# Mutating a minibinder against a ribosomal-protein-alanine N-acetyltransferase

The surface covered by this minibinder was a stretch of β-strands and neighboring loops, where acidic side chains lay among hydrophobic and basic ones. It belonged to a ribosomal-protein-alanine N-acetyltransferase from unclassified Deltaproteobacteria. All structures and binding effects described here were a model's predictions, and none was measured.

Target sequence: MNCQGLRVTPLDHSDLAPVAAVEQTLADSWSRHGLEAELAQPAGWQLVVRTTDGGAVLAYVFGRTVTDEGEILRLAVLPTARRRGVGSFLLRYLLDLLGRQGVRVCHLEVRAGNHGAIRLYEKMGFTVSGRRRAYYAVPPEDAVLMTKQPRQGEQA

Starting binder, 86 residues: MESKRKFKRILKFLERILNKLVKKYKKNGLTDKDYKKVQKFMRDKKKAMKKSFGPKIYIEFRRELFKFLIKFQEKFEKILKEFRKQ

The two are predicted to dock like this:
């Protein structure tokens, strides 16, 4: 799937059902209640990638901005949309949006064994910034902490 | 251990200051210009903590610090909205 026929929109209440359904298929899934609570977070931002023709949800991201730093709390790409650049498309859009809002640094945590996600984040300019032992409980697994910082000459 | 206790002590100190500012602005109102100053204060204190602990230890405490800052960010934004509606 190419970037033609895709758009990014704010996630709204009508998206919660399809997002919750996707979450039920994922490790470390968020509950419907957790999704609703995060949607209500004033510091939060929530985005959906959807098709322009049918509006089908292909990916989503939840995060927050704290002063001049952002944090990605959840990013998911549907299995049928993986390896087609949808995750990169969403991240490029998000990072550009955050940059225009004055966000200089963005953080995330990811399971150490999630090499696909780590590779995606590295492609987008994130680098490993730390590790938390046994951060994830079921099953137990370390988190790799990743941070995207401004490049030399991009910000002052 | 020692870094965690230092971090907690700094947060308690910041909490006292930020609570005083919340009380002040709840009483007197909060302008956009004043809110920019509060935002700068919070950003500068975050930067100072990052310098003091270094990047590796700072990352360790980042999520707790962010929860703390978000709490106050929400309080000030609420006051700003209430003041604008007058």

The binder met the target with its second and third helices. Helix 2 faced the target's acidic D68 and E69. Along helix 3, I59 rested on target L145, R62 and R63 paired with target glutamates, and F66, L69 and I70 gathered around target V66.

Each design was made from the current lead, meaning the best sequence so far, and compared with it. Residues are the binder's unless marked as the target's.

## Design 1: K46->R

K46->R came out ahead of the starting binder in the prediction. The lysine, on helix 2, already formed salt bridges with target D68 and E69. Arginine kept these and added a hydrogen bond to target T67, probably because its broad guanidinium group can serve several acceptors at once.

Nearby, K47 gained a salt bridge to target D68 and K50 to target E69, while I59 picked up contact with target S129. This design became the current lead.

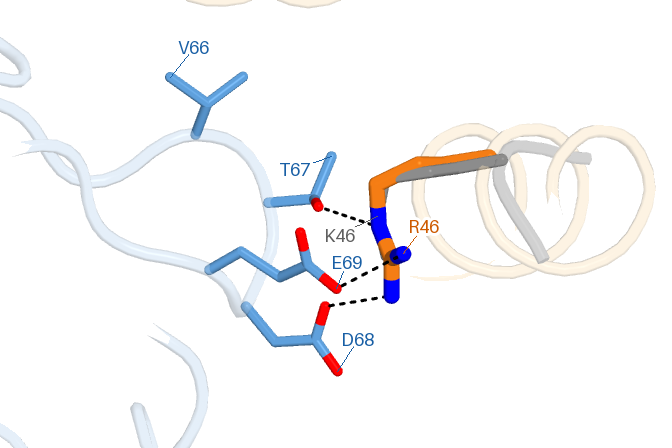
K46->R beside target T67, D68 and E69, with the old side chain in gray, the new one in orange and target residues in blue. The close-ups each come from a single predicted structure, whose polar contacts are dashed; the description keeps to bonds found in a majority of the models.

## Design 2: I59->E

I59->E was computed to be strongly unfavorable. The isoleucine, on helix 3, had lain against target S129 and L145, and with glutamate there the binder could not be placed reliably. A plausible reason is the cost of stripping water from a carboxylate beside a leucine, which offers no polar partner in return. The current lead kept I59.

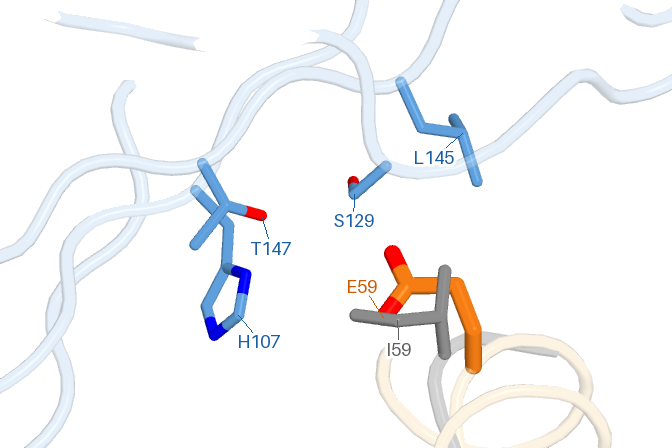
I59->E with target H107, S129, L145 and T147.

## Design 3: N19->D + I70->L

The pair N19->D + I70->L was predicted to be harmful. Position 19, on helix 1, had no lasting contact with the target in either form. On helix 3, I70 had touched target A43 and R64, whereas leucine touched target R64 and V66.

The neighbors shifted too. F66 traded target H107 for R64, L69 left target V66, and K50 lost its salt bridge, although M42 and Q73 gained contacts. Leucine branches farther from the backbone than isoleucine and may have unsettled this cluster, but an effect of N19->D could not be excluded. Neither mutation was kept.

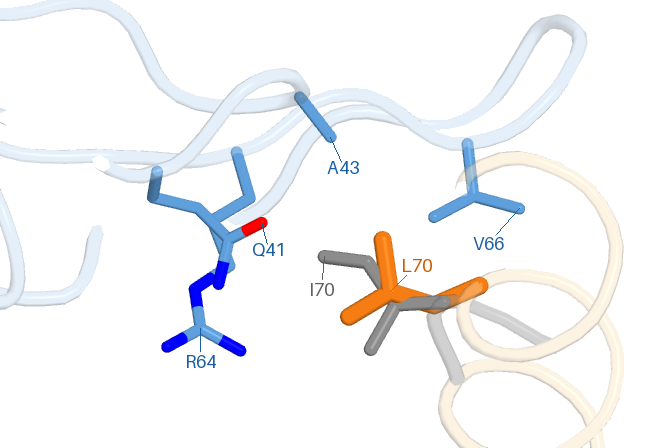
I70->L among target Q41, A43, R64 and V66.

## Design 4: I59->E + I70->L

With I59->E + I70->L, the binder fell far behind the current lead in the prediction. E59 still reached target L145 but not S129, and L70 again lay against target R64 and V66. Despite some new contacts elsewhere, the salt bridges from K47 and K50 disappeared, as did the backbone hydrogen bond between E60 and target R132. The result fitted the idea that a carboxylate was poorly suited to position 59, and both mutations were dropped.

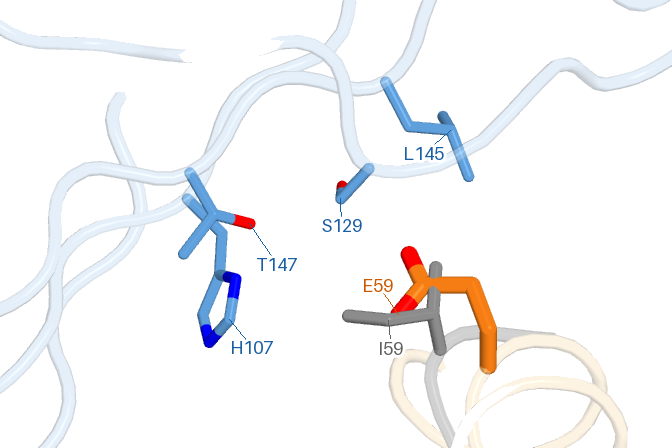
I59->E shown near target S129, L145 and T147.

## Design 5: T31->N + R63->K + E74->T

T31->N + R63->K + E74->T was computed to be favorable. Loop position 31 made no stable target contact before or after. On helix 3, R63 had formed a salt bridge with target E109 and a hydrogen bond with target Y135. Lysine gave up the tyrosine but bridged target E71 as well as E109, its compact charged tip apparently fitting between the carboxylates.

T74 only grazed target Q41 and P42, losing the glutamate's hydrogen bond to the former, and R62 came near the like-charged target R132. The new salt bridge may have outweighed these costs, though no mutation could be credited individually. All three passed into the current lead.

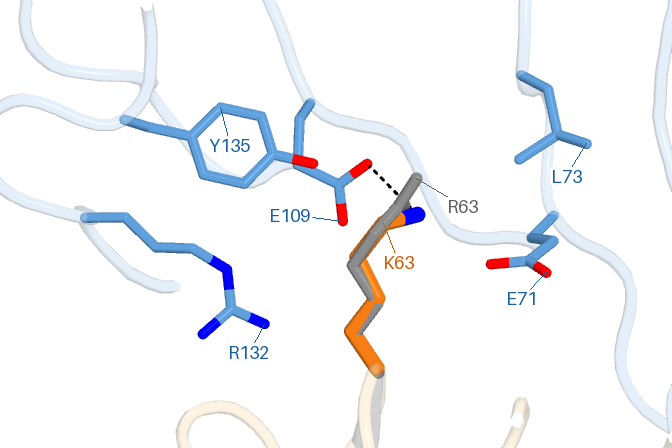
R63->K with target E71, E109, R132 and Y135.

## Design 6: M1->G + I59->E + I70->L

M1->G + I59->E + I70->L was predicted to be very harmful. Position 1 had no steady part in the interface, and L70 touched the same target residues as I70 had. E59 retained target L145 and the backbone hydrogen bond to target R132 but lost target S129.

K47, K50 and Y58 all lost their polar links to target D68 or E69. Every design with E59 so far had fared very poorly, making it the likeliest cause. The current lead was unchanged.

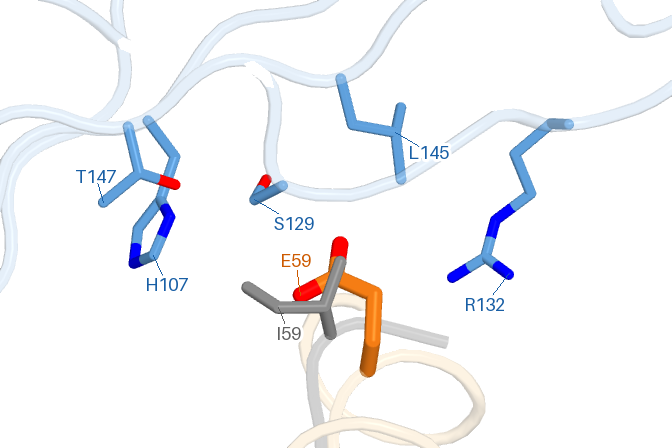
I59->E alongside target S129, R132 and L145.

## Design 7: E60->G + I70->L

The prediction put E60->G + I70->L behind the current lead. E60, on helix 3, had made a backbone hydrogen bond to target R132, while glycine held no lasting contact. Glycine's flexibility tends to weaken helices, which may have loosened this segment.

L70 kept target R64 and V66, but R46 lost its hydrogen bond to target T67, and K50 and Y58 let go of target E69. As in the other L70 designs, M42, F66 and Q73 gained contacts, suggesting a small shift in how the binder sat. Neither mutation was carried forward.

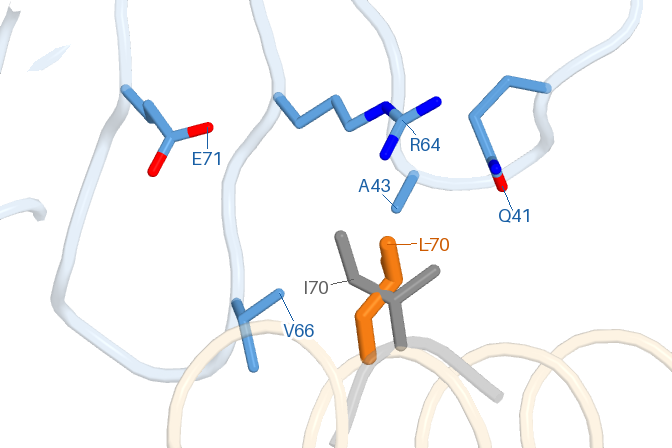
I70->L with target A43, R64, V66 and E71.

## Design 8: M1->G + E77->Y

M1->G + E77->Y was predicted to be helpful. The first residue again made no stable contact. Farther along helix 3, E77 had only brushed target P42, whereas tyrosine settled against it. Aromatic rings often stack well on proline, so this was the more plausible source of the gain, although it was not tested alone. Both mutations joined the current lead.

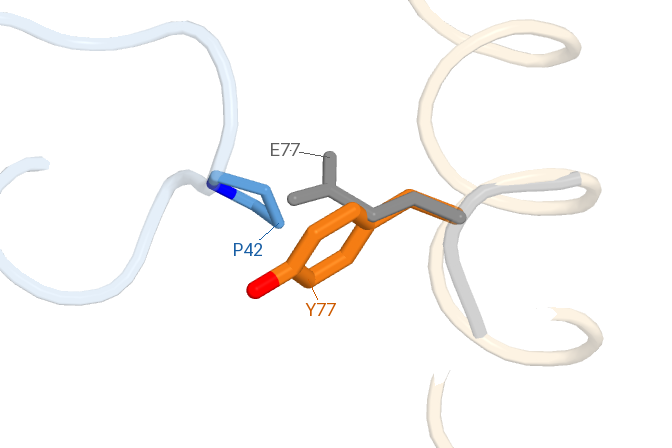
E77->Y next to target P42.

## Design 9: R43->K + L65->F

R43->K + L65->F was computed to be unfavorable. On helix 2, R43 had leaned on target T67 and D68, and lysine kept only the latter. R46 lost its hydrogen bond to target T67, and K47 and K50 lost their salt bridges. Position 65, on helix 3, had no persistent target contact, but a bulkier ring there might have altered how the binder's helices fitted together. The pair was discarded.

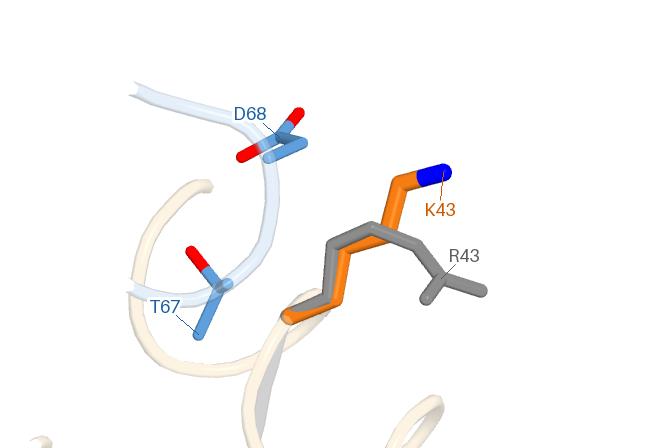
R43->K beside target T67 and D68.

## Design 10: E60->W + I70->Y + Q73->F

The helix 3 mutations E60->W + I70->Y + Q73->F came out far behind in the prediction. In the current lead, E60 bonded through the backbone to target R132, I70 lay against target R64 and V66, and Q73 hydrogen-bonded to the backbone of target T65 and T67. The variant had no dependable binding arrangement, so crowding by the large aromatic rings was only a guess at the cause. None was retained.

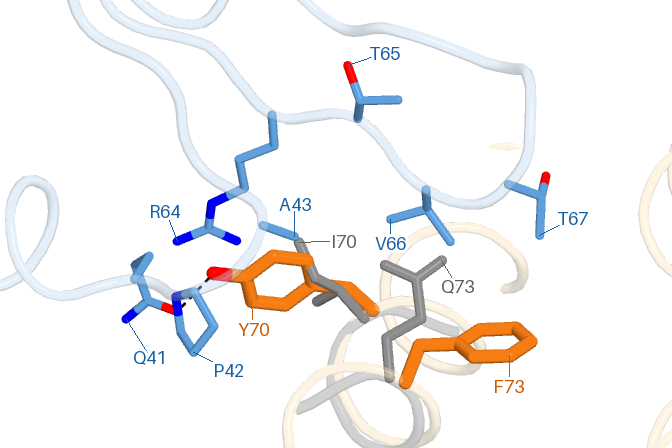
I70->Y + Q73->F with target A43, R64, T65, V66 and T67.

## Design 11: K50->Y + F66->L + L69->I

For K50->Y + F66->L + L69->I, the computed effect was highly unfavorable. K50 had paired with target E69, L69 had touched target V66, and F66 had spread across target V66, E69, E71 and H107. The model could not settle on a complex for the variant. Tyrosine removed a charge and leucine probably covered less of the strands than the phenyl ring had, but the effects could not be separated. The current lead stood.

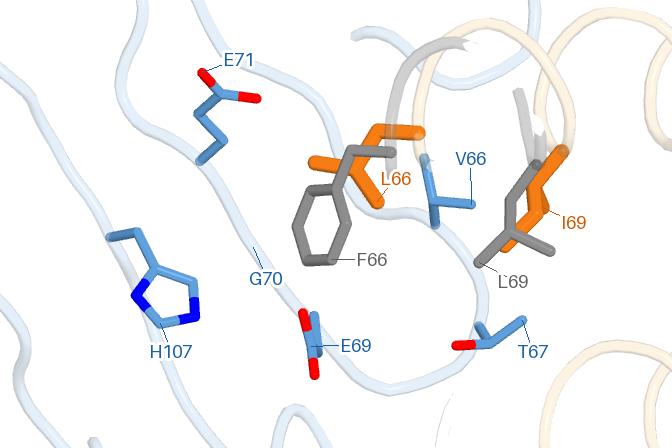
F66->L + L69->I with target V66, E69, E71 and H107.

## Design 12: R46->H + Y58->N + Q73->R

R46->H + Y58->N + Q73->R was predicted to be severely harmful. R46 and Y58 had both engaged target E69, and Q73 had bonded to the target's backbone. Histidine is shorter than arginine and mostly uncharged, and asparagine lacks tyrosine's reach, so the hold on that glutamate may have failed. No trustworthy placement emerged to confirm this, and the mutations were set aside.

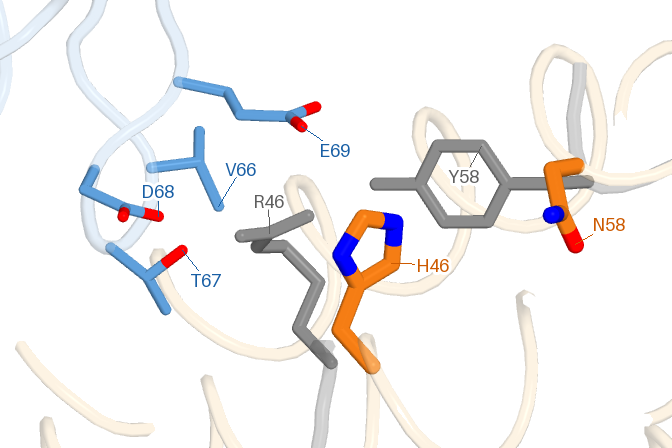
R46->H + Y58->N laid onto the earlier design's pose, near target T67, D68 and E69.

## Design 13: Q73->N

Q73->N came out about level with the current lead in the prediction. Shorter by a methylene, asparagine lost the hydrogen bonds to the backbone of target T65 and T67 and merely skimmed target A43. T74 also left target P42, while R46 rested against target T67. The glutamine's hydrogen bonds seemed to add little net benefit, perhaps because water could replace them. The current lead kept Q73.

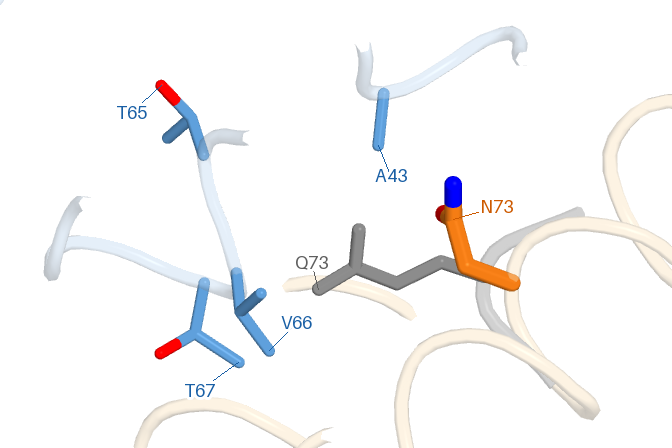
Q73->N with target A43, T65, V66 and T67.

## Design 14: R43->K

On its own, R43->K was predicted to be harmless, with no clear gain. Lysine touched target T67 and D68 as arginine had. I59 and Q73 lost backbone hydrogen bonding to target R132 and T65 respectively, while R62 moved away from the like charge of target R132. This pointed to L65->F, alone or in combination, as the trouble in design 9. R43 stayed.

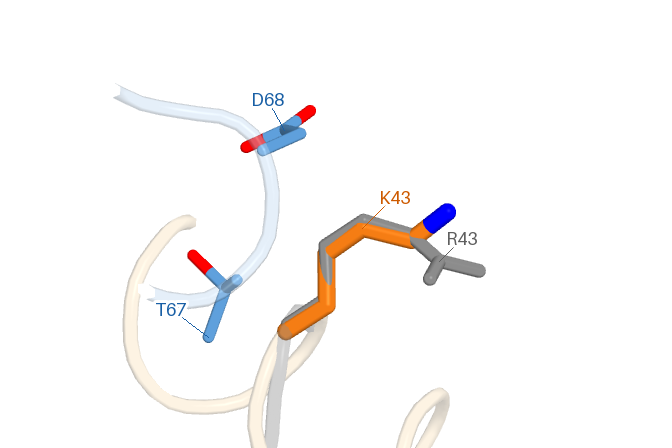
R43->K shown with target T67 and D68.

## Design 15: R43->K + F66->R + T74->I

R43->K + F66->R + T74->I landed far behind in the prediction. The binder's position became uncertain, leaving only the old contacts as a guide. In the current lead, T74 hydrogen-bonded to target Q41, which isoleucine's side chain cannot do. Arginine at 66 might have paired with nearby target glutamates, but was probably a poor substitute for a flat hydrophobic ring over target V66 and H107. Since R43->K alone had been neutral, suspicion fell on these other mutations. None was adopted.

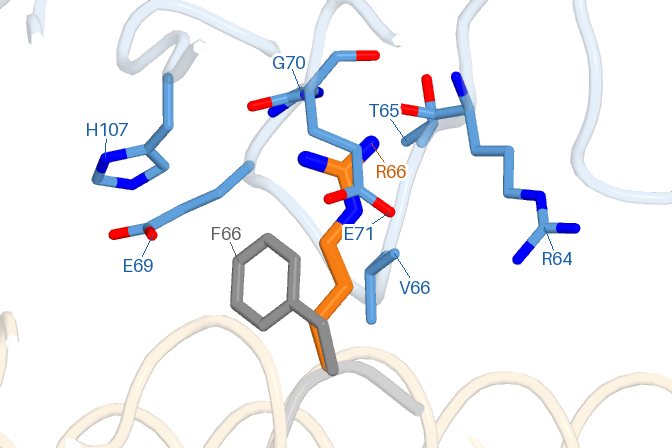
F66->R laid onto the earlier design's pose, with target V66, E69, E71 and H107.

## The resulting binder

Design 8 was the best overall and came out far ahead of the start in the prediction, with a confidently modelled interface. It carried M1->G + T31->N + K46->R + R63->K + E74->T + E77->Y.

Final sequence: GESKRKFKRILKFLERILNKLVKKYKKNGLNDKDYKKVQKFMRDKRKAMKKSFGPKIYIEFRKELFKFLIKFQTKFYKILKEFRKQ

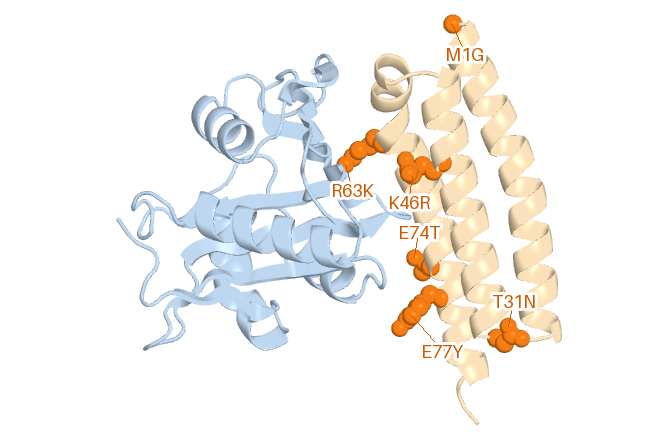
The whole final complex, with the target in pale blue, the binder in pale orange and side chains that differ from the start as orange spheres.

## What this target wants from a binder

The predictions favored positive side chains facing the target's acids: R46, K47 and K50 at target D68 and E69, and R62 and K63 at target E71 and E109. Arginine at 46 was the only gain isolated by a single mutation. They also favored designs with hydrophobic I59 against target L145, aromatic F66 with aliphatic L69 and I70 around target V66, and Y77 on target P42. Position 43 tolerated lysine, and position 73 asparagine.

The clearest thing to avoid was glutamate at 59. Replacing F66, putting leucine at 70, glycine at 60 or phenylalanine at 65, shortening R46 and Y58, and loading positions 60, 70 and 73 with aromatic rings were also disfavored, although each was seen only in designs with several mutations.